Mutations in an antibody Fv modelled against soluble cytochrome b562

The Fv covers a mostly helical surface of soluble cytochrome b562 from Methylococcaceae, where polar and charged side chains lie among a few nonpolar ones. All structures and outcomes described here come from computation, and none from experiment.

Target sequence: MNTFKKILATIAMTVMTSSAFAVANPSYEDVKSAIDNTLAKVEEAKAALDNGANNEAVIDLVTDARQLQKDIANNVLDLKRNQASNVLKQARSALQSNEPQSAKESLTDALNRYKEIKQLYASNH

Starting Fv: VH: QVQLVQSGAEVKKPGASVKVSCKAFGYTFTKYAMHWVRQAPGQGLEWVGWISDDGSLTNYAQKFQGRVTMTRDTSISTAYMELSRLRSDDTAVYYCARMNSDVNAFDIWGQGTMVTVSS VL: DIQMTQSPSSVSASVGDRVTIACRASESINKFLNWYQQRPGKAPQLLIYAASNLQSGVPSRFSGSGSGTDFTLTINSLQPEDFATYYCQQYATVPRTFGGGTKLEIK

Folding the sequences together gives this model.
């Protein structure tokens, strides 16, 4: 009984940590990690494109970045996060249309926007 | 009593540097970012820059980039702002201000340090 | 950078008057705006945060309102200690920027 409840609580806690405890009051470290993870992924996407990776590989990295940025949960950041995510969407569209120079410009813009988000969040703490 | 106490007034010649200190009392220094704001005589408030709570991040207003350095010493709960290559239009009162994330605002300000740059 | 425009730059008023000070942002800043009061010869002090919330110890005659680009600070029944300069500040984007200030003087 206690072992089964501990396993269920552990699994539920692991699955539900972001939704059960962090969603209403995400910690500073949780949001900081989400920003850093998103930044790292955008940098990876830009580096891959700059080094001649195929468009589909870069599209996967951009898609991952758009998933990671959803964890940037802070009301002051909401507008900038959405704007940066839209720029990532523009980069993906450019890659789907085989326009790699436009994609490079969009990834550079996105990277600068997530750097700004990092500075804004840190400057408020 | 929570407060920020700044170093005394400075008179400098053009081309010199100044380093203003800001010592924190009554709160956990390492949990709060520090911002710097200046005010020229008879003028408004101008943001200079900030340093993060652990000192790992800084950002400066573009007009000060390359001339300002912000640091902090946690062992004495003191933040510093150094401005180099001073010119007459750097004459101002320089304030340190604590960032409070509960209100997203500067809730505690130092008393200000007058820096006068004259030939 | 987001420019913050305050109006008027100065206003003369008498004790007991109602005074309204405006602050306009060059782009939408939601409610991410603070007001500071600076008495002559003193450091600024936080007055209002997030457009409308009074800081602890601030008298209820002060109120803030607005969202988006247009914000207002209102002082009801002006007191002698309210003669100061008032600054708005946005925190929606880096760098944080201040309005030019509104000096409130005795008429």
């Amino acid at each position: 009984m206690n072992t089964f409840k501990k396993i269920l609580a552990t699994i539920a806690m692991t699955v539900m940590t972001s939704s059960a405890f962090a969603v209403a009051n995400p910690s500073y470290e949780d949001v900081k990690s989400a920003i850093d993870n998103t930044l790292a992924k955008v940098e990876e996407a830009k580096a891959a494109l700059d080094n001649g990776a195929n468009n589909e590989a870069v599209i996967d990295l951009v898609t991952d970045a758009r998933q990671l940025q959803k964890d940037i949960a802070n009301n002051v950041l909401d507008l900038k996060r959405n704007q940066a995510s839209n720029v990532l969407k523009q980069a993906r569209s450019a890659l789907q249309s085989n326009e790699p120079q436009s994609a490079k410009e969009s990834l550079t813009d996105a990277l600068n926007r997530y750097k700004e988000i990092k500075q804004l969040y840190a400057s408020n703490h | 009593q929570v407060q920020l106490v700044q170093s005394g007034a400075e008179v400098k010649k053009p081309g010199a540097s100044v380093k203003v200190s800001c010592k924190a009392f009554g709160y956990t220094f390492t949990k709060y970012a520090m911002h710097w704001v200046r005010q020229a005589p008879g003028q408004g408030l101008e943001w200079v820059g900030w340093i993060s709570d652990d000192g790992s991040l800084t950002n400066y207003a573009q007009k000060f980039q390359g001339r300002v350095t912000m640091t902090r010493d946690t062992s004495i709960s003191t933040a510093y702002m150094e401005l180099s290559r001073l010119r007459s239009d750097d004459t101002a009162v320089y304030y340190c201000a604590r960032m409070n994330s509960d209100v997203n605002a500067f809730d505690i300000w130092g008393q200000g340090t007058m820096v006068t740059v004259s030939s | 950078d987001i420019q913050m425009t305050q109006s008027p730059s100065s206003v003369s008023a008498s004790v007991g008057d109602r005074v309204t000070i405006a602050c306009r942002a060059s782009e939408s800043i939601n409610k991410f705006l603070n007001w500071y009061q600076q008495r002559p010869g003193k450091a600024p002090q936080l007055l209002i945060y997030a457009a409308s919330n009074l800081q602890s110890g601030v008298p209820s005659r002060f109120s803030g309102s607005g969202s988006g680009t247009d914000f207002t600070l209102t002082i009801n029944s002006l007191q002698p200690e309210d003669f100061a300069t008032y600054y708005c500040q946005q925190y929606a984007t880096v760098p944080r920027t201040f309005g030019g200030g509104t000096k409130l003087e005795i008429k």

Numbering is sequential along each chain and follows no antibody scheme. Binder residues are marked heavy or light, and all others belong to the target. Each round mutates the incumbent, the best design so far.

Round 1 introduces heavy W50N, and predicted engagement of the target intensifies. The starting Fv has no reliable pose, whereas the variant docks with heavy Asn50 against Ser123. A small amide probably fits beside this serine more easily than a bulky indole. The variant becomes the incumbent.

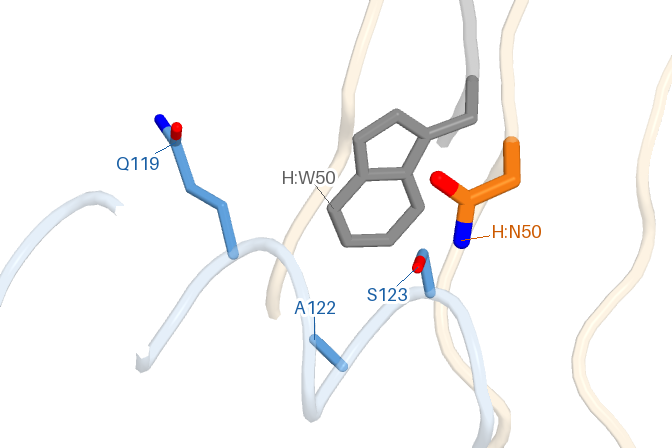
Heavy W50N near Gln119, Ala122 and Ser123, with the old side chain gray, the new one orange and target residues blue. Only one of the repeated predictions is pictured each time, with dashes for its possible hydrogen bonds; the text follows the consensus of the predictions, so the two can differ.

Round 2 tests heavy M99A, which is dropped because it is predicted to bind far worse. Heavy Met99 rests against Asn124, and with alanine the complex cannot be placed confidently. The long, flexible side chain seems to supply packing beyond the reach of a methyl group.

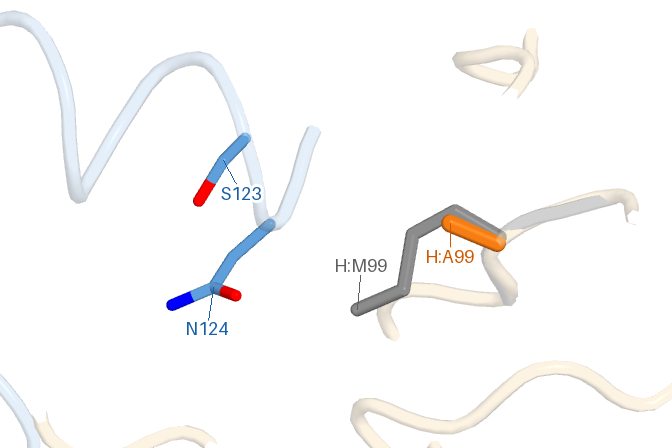
Heavy M99A, overlaid on the earlier pose, with Ser123 and Asn124.

Round 3 checks heavy N59Y, which in silico looks like a large downgrade. Heavy Asn59 lies against Gln119 and hydrogen-bonds to its backbone, while the variant has no dependable pose. Losing that bond may be more than this incumbent can tolerate.

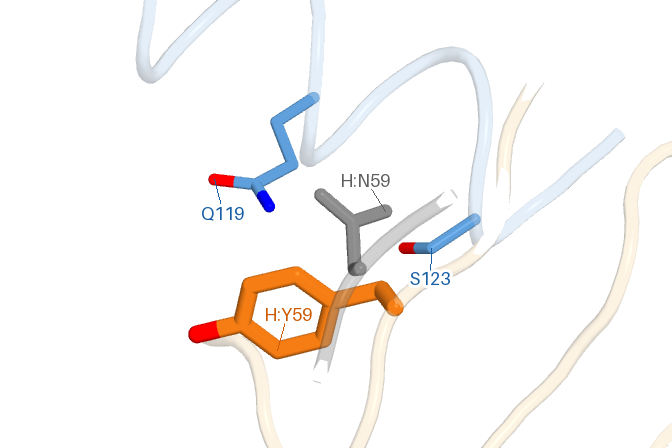
Heavy N59Y with Gln119 and Ser123.

For heavy D53K, in round 4, the computed binding outlook is strongly positive. Heavy Lys53 keeps the aspartate's packing and backbone-to-backbone hydrogen bond with His125, and also reaches Tyr28. Nearby, heavy Asp54 gains packing and a hydrogen bond with Tyr28, and heavy Ser56 bonds to Lys32. Lysine's long aliphatic stem plausibly suits the aromatic ring, and removing an acid may help near the target's C-terminus. The mutation is carried forward.

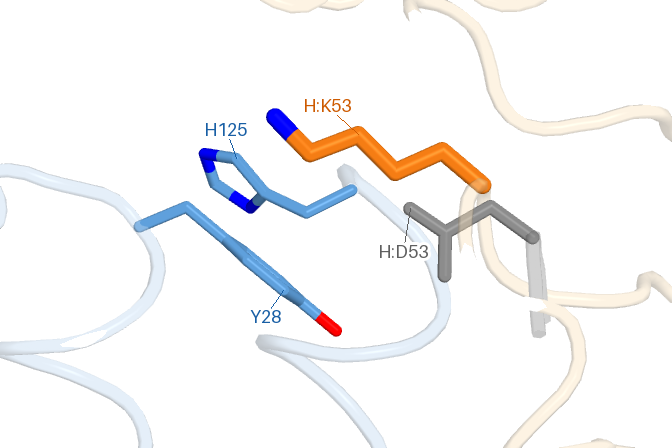
Heavy D53K with Tyr28 and His125.

Round 5 combines heavy H35N + K53Y + S101Q with light Y91M, and predicted engagement wanes sharply. In the incumbent, heavy His35 contacts Ser123 and hydrogen-bonds to its backbone, heavy Lys53 spans Tyr28 and His125, heavy Ser101 meets His125, and light Tyr91 meets Val76. The variant yields no trustworthy pose and is discarded. With so many interface positions altered together, no single mutation can be blamed.

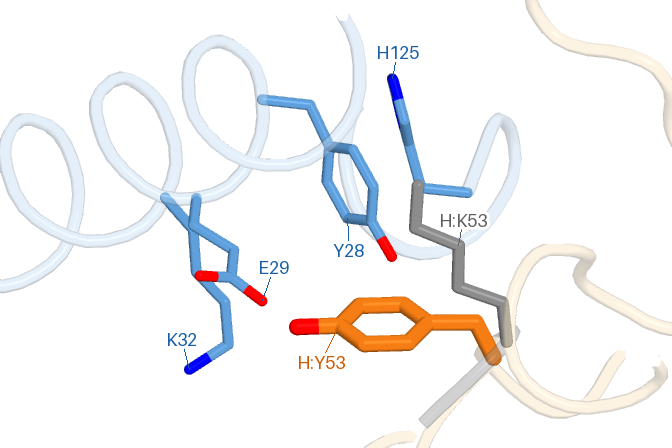
Heavy K53Y with Tyr28, Glu29, Lys32 and His125.

The round 6 variant, heavy N59Y + S101R with light P95L, is kept, as it is predicted to bind better. Heavy Tyr59 retains packing on Gln119 without the asparagine's hydrogen bond, heavy Arg101 meets His125 as serine did, and light position 95 makes no lasting contact either way. The backbone of heavy Thr58 now bonds to Gln119, light Phe32 reaches Asn75, and heavy Asn50 trades a bond to the Ala122 backbone for packing on Ser123. His125 loses its contact with heavy Ala33 and its backbone bond with heavy Lys53. Since heavy N59Y alone fares badly in round 3, its effect appears to depend on context, perhaps on heavy Lys53 or the accompanying mutations.

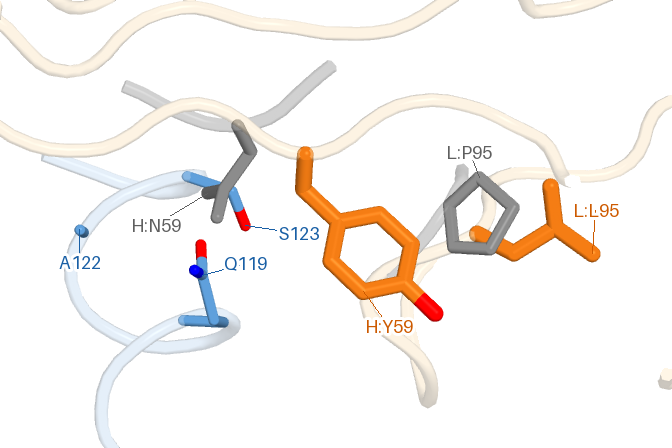
Heavy N59Y and light P95L with Gln119, Ala122 and Ser123.

Round 7 checks heavy R101G + N104I + A105G with light I29V, a modelled upgrade that becomes the incumbent. Heavy Ile104 packs against Asn124, where asparagine only grazed that residue and Val76. Heavy Gly101 gives up most contact with His125, but heavy Met99 now reaches that histidine and heavy Lys53 bonds to its backbone. Heavy position 105 and light position 29 have no steady contact before or after. Removing the arginine may let the target's terminus settle closer, although no mutation is isolated here.

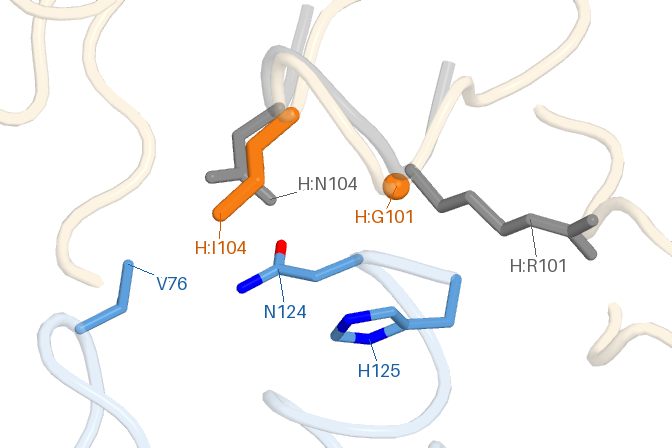
Heavy R101G + N104I with Val76, Asn124 and His125.

For heavy L57F + T58D + I104T with light F32S, in round 8, the predicted binding outlook is negative, and the incumbent stands. Heavy Phe57 leaves the leucine's contact with Lys118 for Gln119 and Ala122, while heavy Thr104 still meets Asn124. Gln119 loses its bond to heavy position 58 and its packing with heavy Tyr59. Light Ser32 merely brushes Val76, where phenylalanine covered both Asn75 and Val76. Either weakened patch could account for the decline.

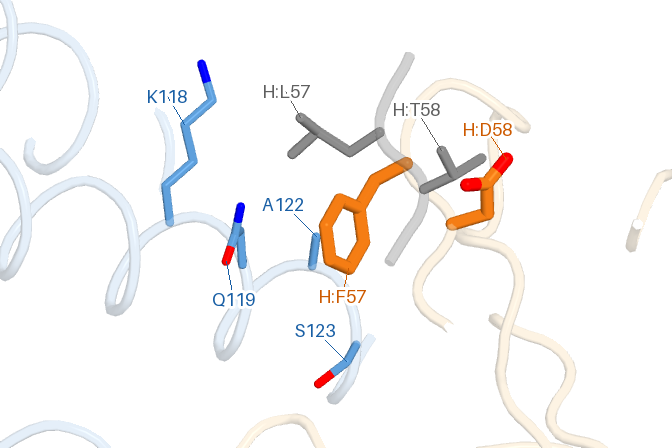
Heavy L57F + T58D with Lys118, Gln119, Ala122 and Ser123.

Round 9 brings heavy L57E + T58N + I104N with light F32I, and modelled engagement falls steeply, so the variant is set aside. Heavy Glu57 forms a salt bridge with Lys118 and touches Ala122. However, heavy Asn58 and heavy Asn104 only skim the target, light Ile32 keeps Val76 but not Asn75, and His125 loses the heavy Lys53 bond and heavy Met99 packing. A surface salt bridge, which competes with water, apparently cannot offset these losses.

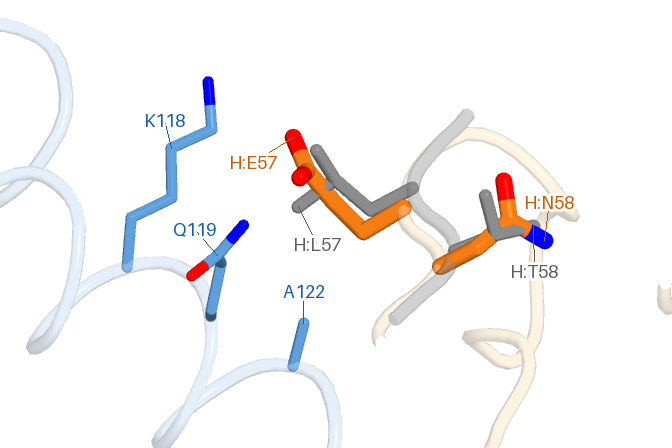
Heavy L57E + T58N with Lys118, Gln119 and Ala122.

The heavy K31N variant of round 10 shows no real gain or loss in predicted binding and is not adopted. Lysine and asparagine both make only glancing contact with His125, which suggests that the charge matters little here.

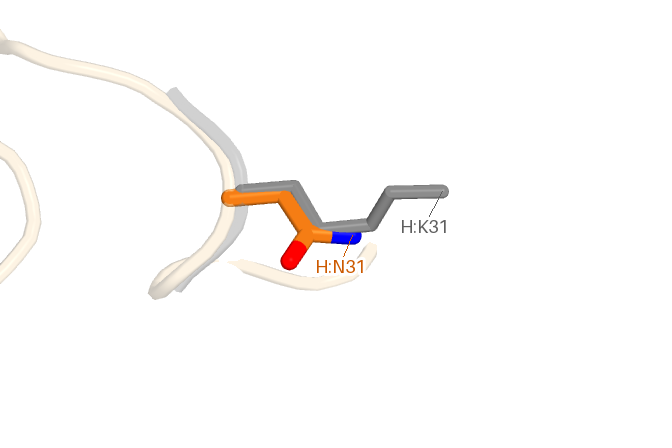
Heavy K31N, with no target residue close enough to be drawn.

Round 11 checks heavy N50Q + L57Q + G101I with light F32M, which computes as a severe downgrade and is rejected. In the incumbent, heavy Asn50 meets Ser123, heavy Leu57 meets Lys118, light Phe32 covers Asn75 and Val76, and heavy Gly101 grazes Asn124 and His125. The larger residues at heavy positions 50 and 101 may crowd the target, but the variant offers no reliable pose to confirm this.

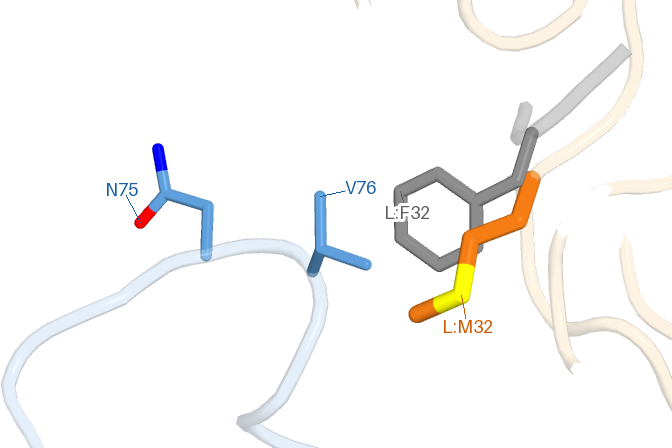
Light F32M with Asn75 and Val76.

For heavy T58Y + M99T + N100L, in round 12, the computed binding outlook is strongly negative, and the incumbent remains. Heavy Thr99 keeps Asn124 but loses His125, again suggesting that methionine's length matters. Heavy Tyr58 lacks the backbone bond to Gln119, and heavy Tyr59 also slips off that residue, although heavy Leu57 gains Ala122. Heavy position 100 hardly meets Asn124 in either form.

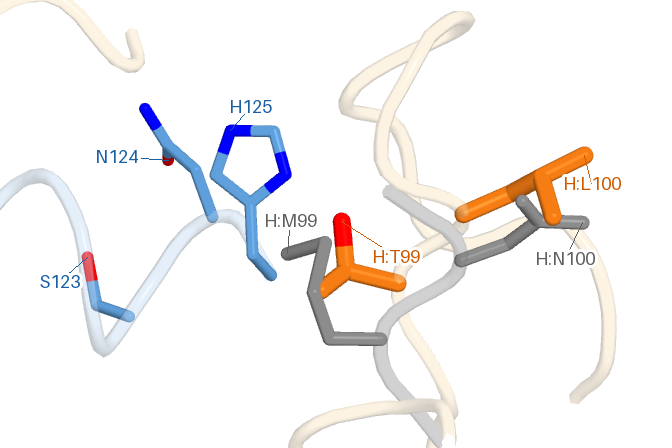
Heavy M99T + N100L with Ser123, Asn124 and His125.

Round 13 introduces heavy Y32F + D54E + L57I, and predicted engagement persists essentially unchanged. Heavy Ile57 adds Gln119 and Ala122 to the Lys118 contact. Heavy Glu54 hydrogen-bonds to Tyr28, where aspartate only brushed Lys32, but it also approaches the like-charged Glu29. Heavy Thr58 loses its bond to Gln119, and heavy position 32 stays at the fringe of His125. The gains and losses seem to cancel, and the incumbent is retained.

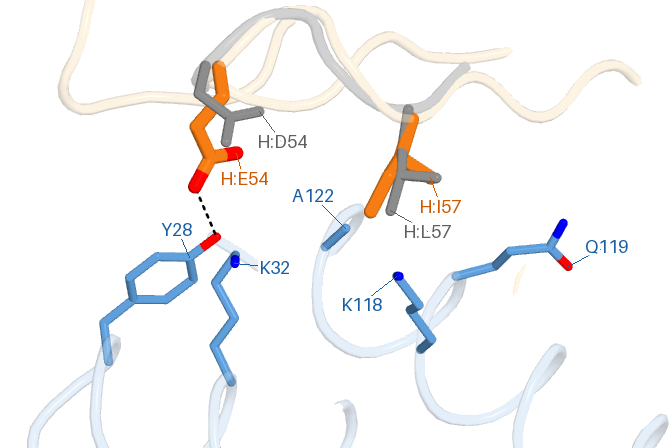
Heavy D54E + L57I with Tyr28, Lys32, Lys118, Gln119 and Ala122.

The round 14 variant, heavy K53F + D54W + I104G with light F32Y, is dropped, with far worse predicted binding. The pose shifts, none of the new residues holds a steady contact, and the heavy Thr58 bond to Gln119 disappears. Disturbing the contacts with Tyr28, His125, Asn124, Asn75 and Val76 together probably leaves too little to hold the Fv in place.

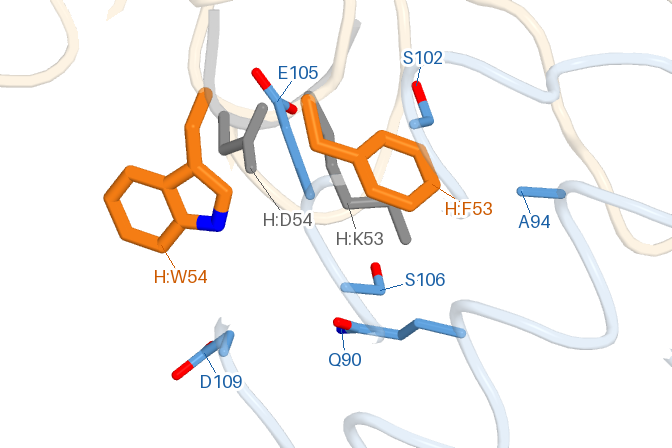
Heavy K53F + D54W, with the earlier binder overlaid on the variant's pose, near Gln90, Ala94, Ser102, Glu105, Ser106 and Asp109.

The best design overall comes from round 7 and carries heavy W50N + D53K + N59Y + S101G + N104I + A105G with light I29V + P95L. Its interface is modelled with confidence, and it is predicted to bind far better than the starting Fv.

Final Fv: VH: QVQLVQSGAEVKKPGASVKVSCKAFGYTFTKYAMHWVRQAPGQGLEWVGNISKDGSLTYYAQKFQGRVTMTRDTSISTAYMELSRLRSDDTAVYYCARMNGDVIGFDIWGQGTMVTVSS VL: DIQMTQSPSSVSASVGDRVTIACRASESVNKFLNWYQQRPGKAPQLLIYAASNLQSGVPSRFSGSGSGTDFTLTINSLQPEDFATYYCQQYATVLRTFGGGTKLEIK

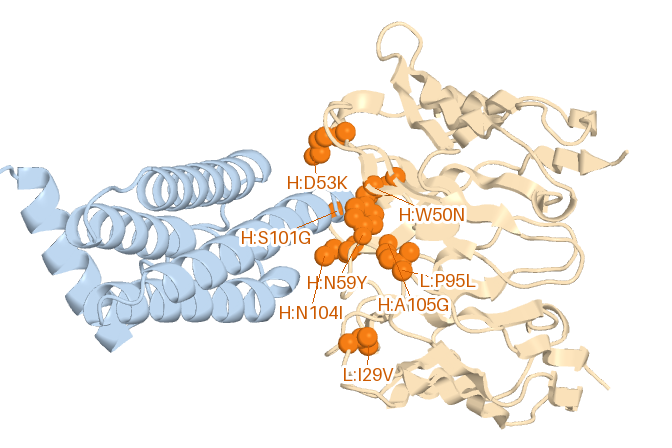
The final complex, with the target pale blue, the binder pale orange and side chains that differ from the start as orange spheres.

The predictions favor a binder that encloses the target's C-terminal stretch, from Lys118 to His125. Single mutations give the clearest guidance: a compact polar residue at heavy 50 against Ser123, a long lysine at heavy 53 spanning Tyr28 and His125, and a methionine at heavy 99 against Asn124. Hydrogen bonds complete this center, from heavy His35 to the Ser123 backbone and from light Arg96 to Ser123 and Asn124.

Combined mutations suggest, less firmly, glycine at heavy 101, isoleucine at heavy 104, an aliphatic residue at heavy 57 beside Lys118, and phenylalanine at light 32 over Asn75 and Val76. Gln119 is held by the heavy Thr58 backbone, heavy Tyr59 and light Val94, which also meets Leu120. The predictions disfavor bulk at heavy 50, aspartate at heavy 53, short side chains at heavy 99, and new peripheral contacts gained at the expense of those with Gln119 and His125.